Engineer: The target is the ribonuclease P protein component from an Opitutae bacterium: MRLRKSWEFKSVKKKGVKHMGSNFWLQIAFDNEDKQIPKLGIITSRRFGNAVNRNKSKRLIREIFRKNIKSFPMGSKSVFIPKPKMLLKSFKSIEREILAAVSNTISK

The starting design is a 66-residue minibinder: QALADAFYTPENYDKMYDYAIRILEAREAGGEGPPPEPPIMRYVDPATGQVVEEIADDIEVDNESQ

How does it sit?

Analyst: The binder's second helix lies across the target's Phe9, Trp25 and Ile43, with Tyr17 in the middle. Further along, binder residues 58 to 62 pair backbone to backbone with the target's Ile42, Thr44 and Arg46. Acidic binder side chains meet the target's many lysines and arginines. All structures and binding effects here are computed rather than measured, and may be mistaken.

Engineer: With that as the template, what about Ala4 to Leu and Asp62 to Ser?

Analyst: The predicted effect is neutral. Leu4 rests against the target's Pro84. Ser62 trades a salt bridge with the target's Arg2 for a hydrogen bond to Arg62, keeping the backbone pairing.

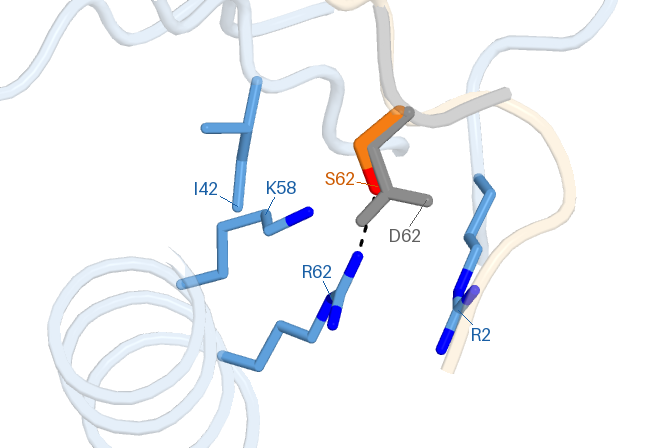
Asp62 to Ser near the target's Arg2, Ile42 and Arg62, with the old side chain gray, the new one orange and target residues blue. The close-ups each come from a single predicted structure, whose polar contacts are dashed; some don't hold up in repeat predictions, and the text doesn't count them.

Engineer: Leu24 to Met with Glu28 to Ala?

Analyst: This design scores level with the template. Met24 covers the target's Ser6 and Phe9 as leucine does. Ala28 gives up the hydrogen bonds to Ser6, which suggests they are dispensable.

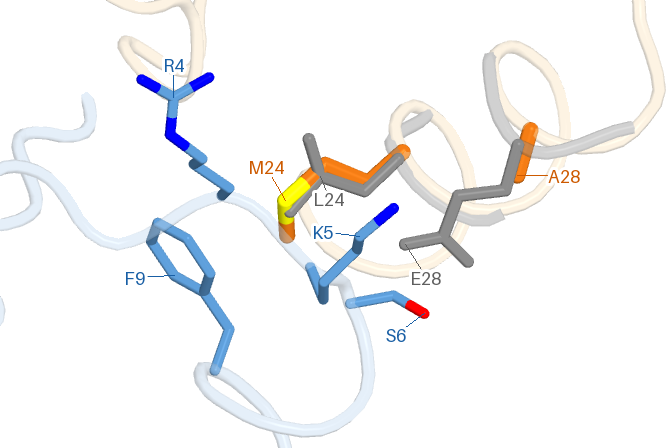
Leu24 to Met and Glu28 to Ala by the target's Lys5, Ser6 and Phe9.

Engineer: Ala20 to Phe and Glu60 to Asp?

Analyst: The prediction hardly moves. Phe20 reaches the target's Phe9 as well as Ile43, while the binder's Val61 loses Phe9. Asp60, though shorter, keeps the salt bridges to the target's Arg54 and Lys58.

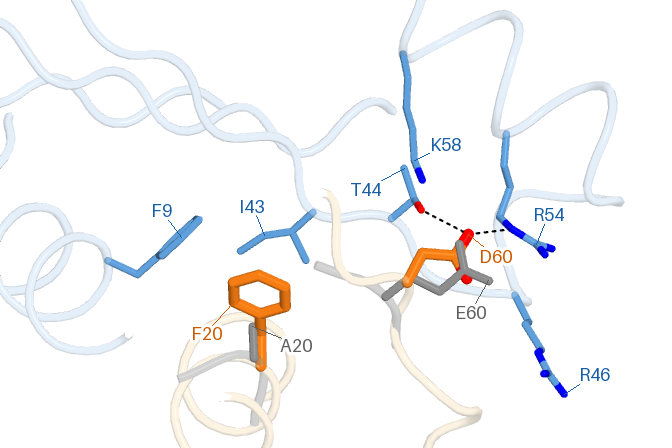
Ala20 to Phe and Glu60 to Asp with the target's Phe9, Ile43, Arg54 and Lys58.

Engineer: Glu60 to Met, plus Val61 to Phe?

Analyst: They come out about even with the template. Met60 loses both salt bridges but keeps its backbone bond to the target's Thr44. Phe61 adds contact with the target's Ile43, possibly compensating.

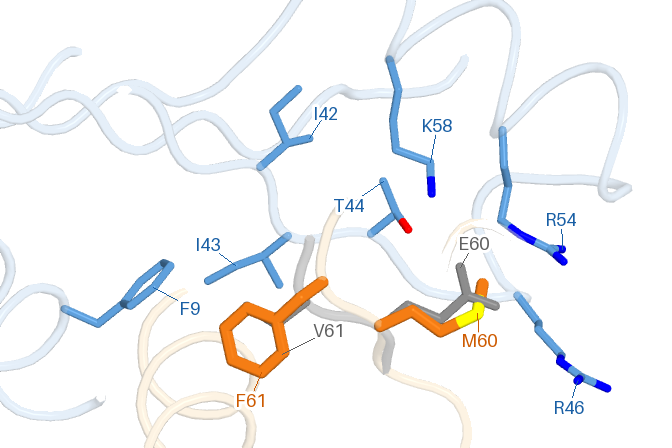
Glu60 to Met and Val61 to Phe near the target's Phe9, Ile43 and Thr44.

Engineer: Phe7 to Gln and Asp58 to Leu?

Analyst: No real change is expected, so the template stays. Gln7 still lies against the target's Arg47. Leu58 drops a hydrogen bond to the target's Ser45, but the pairing with Arg46 uses the backbone and survives.

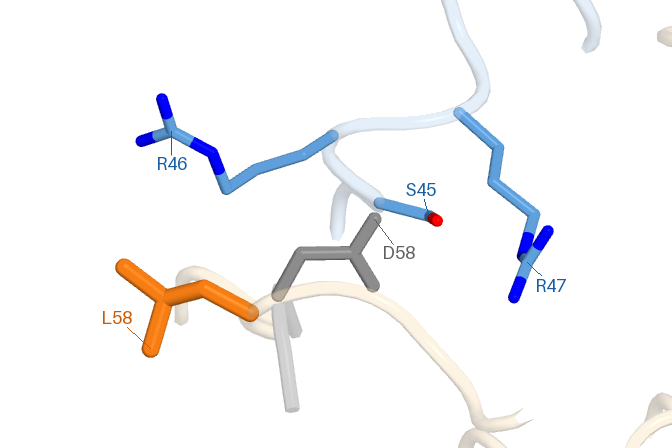
Asp58 to Leu beside the target's Ser45, Arg46 and Arg47.

Engineer: What about Asp14 to Gln with Met16 to Tyr?

Analyst: The predicted effect is strongly positive, and this becomes the template. Gln14 replaces salt bridges to the target's Lys13 and Lys18 with hydrogen bonds to Lys13 and Gln27, and lies against Trp25. Met16 only grazes the target, whereas Tyr16 packs and hydrogen-bonds against its Ser45, which the binder's Asp57 now bonds to as well. A closer fit may explain the gain, but neither mutation can take sole credit.

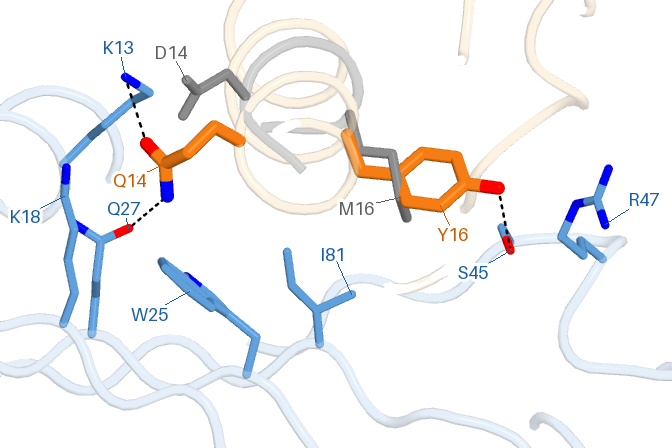
Asp14 to Gln and Met16 to Tyr with the target's Lys13, Trp25, Gln27 and Ser45.

Engineer: Gln1 to Tyr and Tyr16 to Thr?

Analyst: That scores far below the new template. Tyr1 gains contact with the target's Pro84, Lys85 and Leu88. Thr16 touches the target's Ile81 instead of Ser45, and the binder's Asp57 loses its hydrogen bonds. The large ring at 16 may help seat that loop.

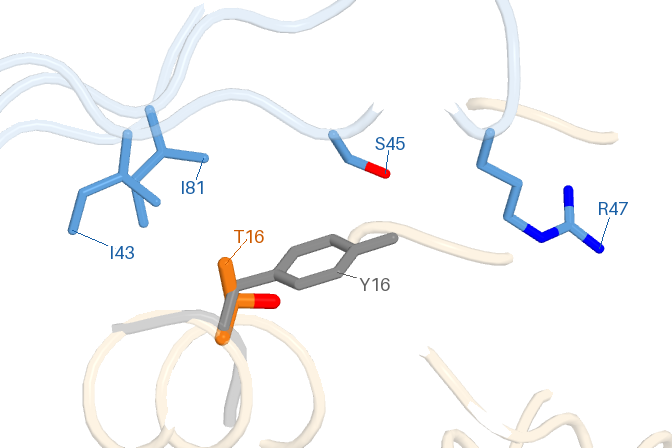
Tyr16 to Thr near the target's Ser45 and Ile81.

Engineer: Pro10 to Leu, Glu28 to Asn?

Analyst: These are expected to hurt. Leu10 keeps the target's Trp25 but loses Met20, and Asn28 scarcely reaches its Ser6. Since Ala28 appears tolerated, losing the proline is the likelier cause.

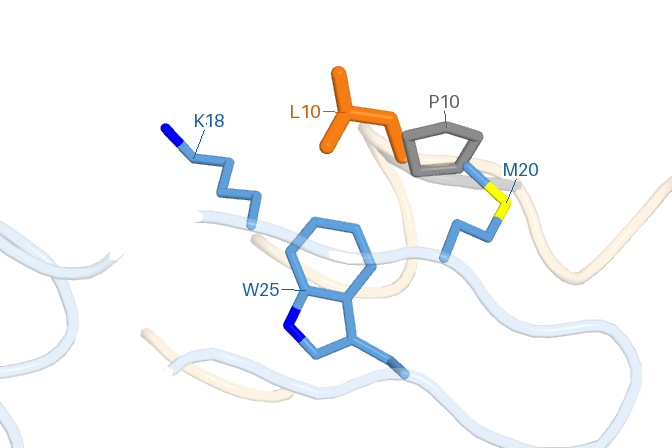
Pro10 to Leu by the target's Met20 and Trp25.

Engineer: Tyr13 to Phe and Asp62 to Asn?

Analyst: This design comes out ahead in the prediction and takes over as template. Phe13 keeps the target's Met20, Trp25 and Ile81 and adds Lys83, so this largely nonpolar patch seems not to need a hydroxyl. Asn62 exchanges salt bridges for hydrogen bonds to the backbone of the target's Leu3 and Ile42. An amide can donate such bonds, unlike a carboxylate. Either mutation could be responsible.

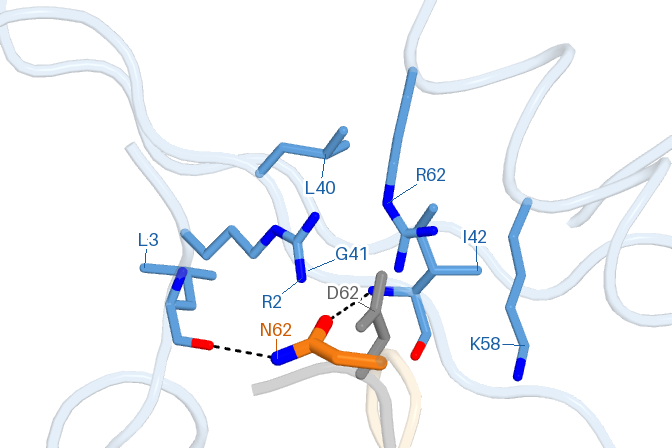
Asp62 to Asn among the target's Arg2, Leu3, Ile42 and Arg62.

Engineer: Asp57 to His with Glu60 to Asp?

Analyst: The predicted effect is strongly negative. His57 keeps the bond to the target's Ser45 but loses those to the Arg46 and Arg47 backbone, along with the negative charge. Asp60 retains its salt bridges and looks harmless in the earlier design, so suspicion falls on the histidine.

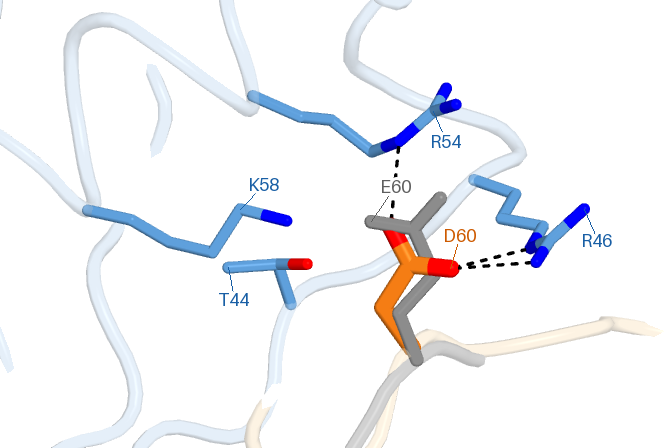
Glu60 to Asp with the target's Thr44, Arg46, Arg54 and Lys58.

Engineer: Ile21 to Glu and Leu24 to Trp?

Analyst: They fall far behind in the prediction. The binder shifts, and both positions leave the target's Phe9. Glu21 pairs with the target's Lys13, and Trp24 lands around Leu40 and Val79. Added charge and bulk probably disrupt a snug nonpolar fit.

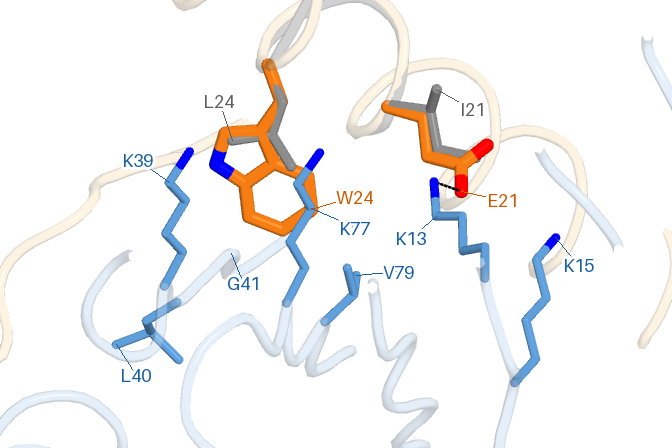
Ile21 to Glu and Leu24 to Trp near the target's Lys13, Leu40 and Val79, with the old binder laid onto the new pose.

Engineer: Tyr8 to Trp and Asp58 to Trp?

Analyst: The pair scores below the template. Trp8 adds the target's Ser45 and Phe48 to its contacts, but the binder's Tyr16 loses its bond to Ser45, perhaps through crowding. Trp58 keeps the backbone pairing with the target's Arg46 and forfeits the salt bridge.

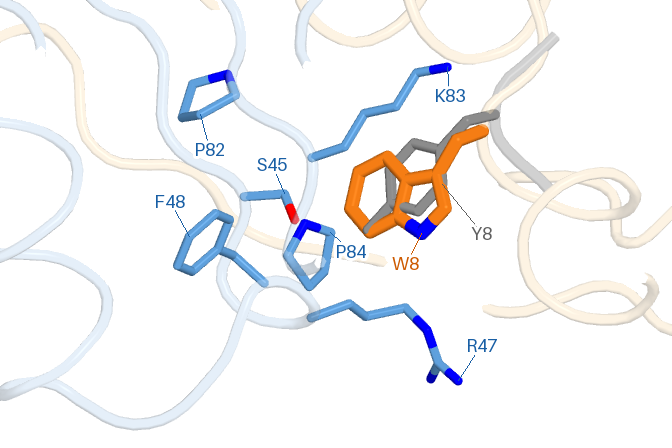
Tyr8 to Trp by the target's Ser45, Phe48, Lys83 and Pro84.

Engineer: Gln14 to Asp and Tyr16 to Met?

Analyst: Restoring these starting residues is expected to hurt badly. Asp14 regains the target's Lys13 and Lys18 but leaves Trp25 and Gln27, and Met16 only brushes Ser45. The two salt bridges apparently cannot make up for the lost fit.

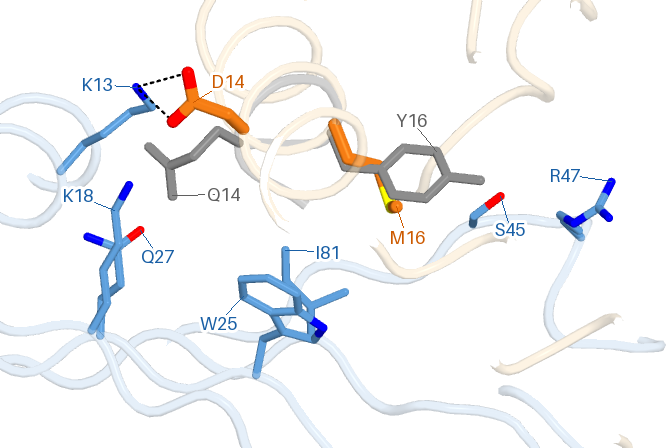
Gln14 to Asp and Tyr16 to Met with the target's Lys13, Lys18, Gln27 and Ser45.

Engineer: Tyr17 to Pro, together with Ile21 to Asp?

Analyst: That scores far below the template, and the binder sits differently. Tyr17 bonds to the target's Phe9 backbone and touches Phe9, Lys13, Gln27, Ile43 and Val79, while Pro17 keeps only a backbone bond to Gln27. Asp21 abandons the target's Phe9 and Lys10. Proline may also distort the helix.

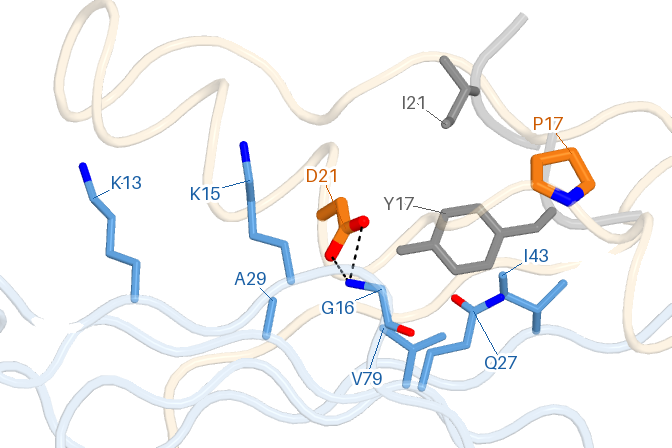
Tyr17 to Pro and Ile21 to Asp near the target's Lys15, Gly16 and Gln27.

Engineer: Glu25 to Phe and Glu60 to Arg?

Analyst: The predicted effect is sharply negative. Phe25 loses the salt bridge to the target's Lys10. Arg60 brings positive charge close to the target's Arg46 and Arg54. With uncharged Met60 apparently tolerated, repulsion is a plausible cause.

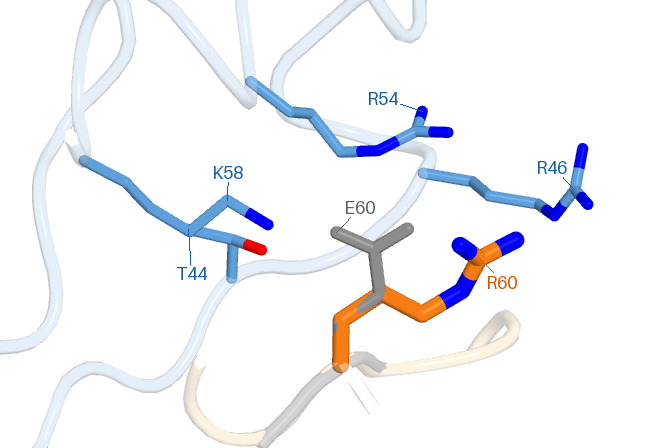
Glu60 to Arg beside the target's Arg46, Arg54 and Lys58.

Engineer: Tyr17 to Leu and Glu28 to Lys?

Analyst: This comes out far behind in the prediction. Leu17 touches only the target's Lys13, and Lys28 has no lasting contact. Ala28 has none either, which points toward the missing tyrosine, although the added positive charge could contribute.

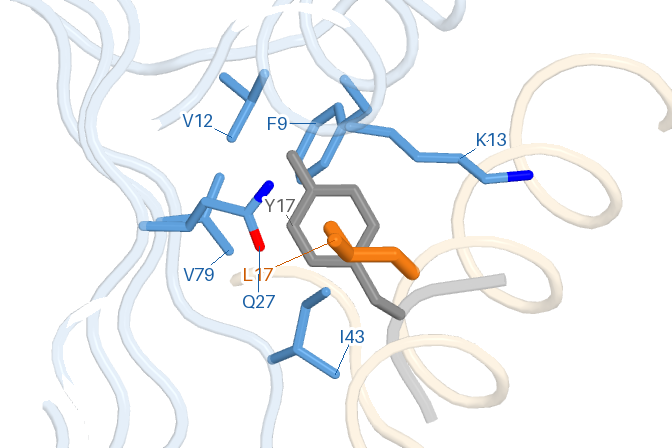
Tyr17 to Leu among the target's Phe9, Lys13, Ile43 and Val79.

Engineer: Glu25 to Arg and Glu54 to Gln?

Analyst: The design scores about the same as the template. Salt bridges to the target's Lys10 and Arg47 both go, and Arg25 settles against Ser6, so those pairs seem optional. The binder's Tyr16 also loses its hydrogen bond, suggesting its bulk matters more than that bond.

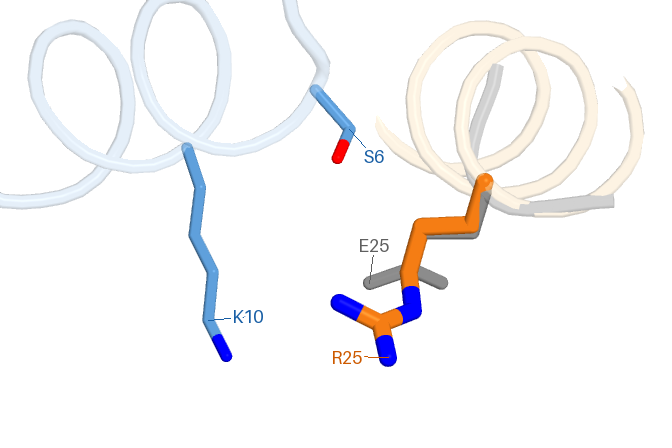
Glu25 to Arg by the target's Ser6 and Lys10.

Engineer: Asp18 to Tyr with Asp57 to Glu?

Analyst: The predicted effect is negligible. Tyr18 gives up the salt bridge to the target's Lys13. Glu57 loses aspartate's hydrogen bonds but stays against the target's Arg46 and Arg47. Compared with His57, this suggests that charge counts more here than the exact bonds.

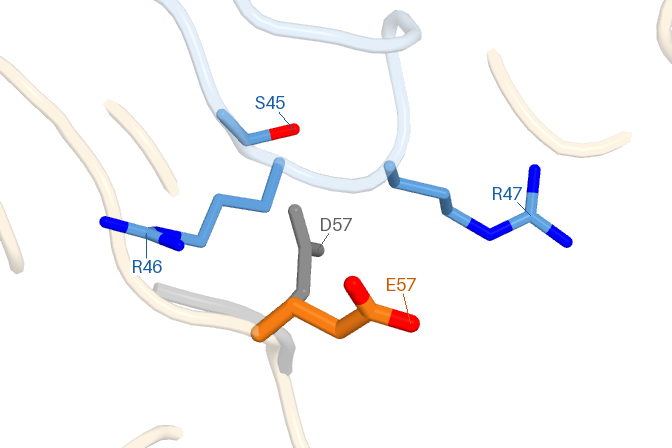
Asp57 to Glu with the target's Ser45, Arg46 and Arg47.

Engineer: Gln14 to Asp and Tyr17 to Met?

Analyst: They are expected to hurt greatly. Asp14 again leaves the target's Trp25 and Gln27. Met17 touches the target's Val12, Lys13 and Val79 but misses Phe9 and Ile43, and has no hydroxyl for the backbone bond. Both losses may count.

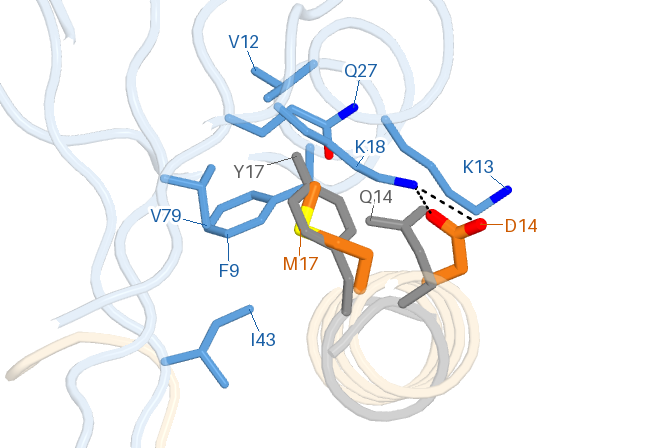
Gln14 to Asp and Tyr17 to Met near the target's Phe9, Lys13, Lys18 and Val79.

Engineer: Which design is best overall?

Analyst: The template carrying Tyr13 to Phe, Asp14 to Gln, Met16 to Tyr and Asp62 to Asn. It scores far above the start, with a confidently predicted interface: QALADAFYTPENFQKYYDYAIRILEAREAGGEGPPPEPPIMRYVDPATGQVVEEIADDIEVNNESQ

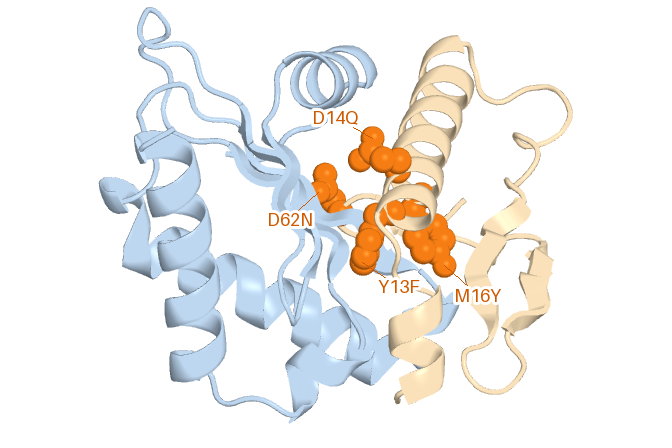
The final complex, with the target pale blue, the binder pale orange and the changed side chains as orange spheres.

Engineer: So what does this target want from a binder?

Analyst: The predictions favor a closely fitted helix and a paired strand, though the mutations come in pairs, so individual roles are inferred. On the helix, they favor Tyr17 and moderate nonpolar side chains at 21 and 24 around the target's Phe9. Pro10, Phe13 and Gln14 suit the target's Trp25 patch, and Tyr16 suits its Ser45. Along the strand, they favor backbone pairing, an acid at 57 and an amide at 62. Salt bridges from binder positions 18, 25 and 54 look expendable. They disfavor smaller residues at 16 or 17, aspartate at 14, acids at 21, arginine at 60, and the designs with tryptophan at 8, 24 or 58.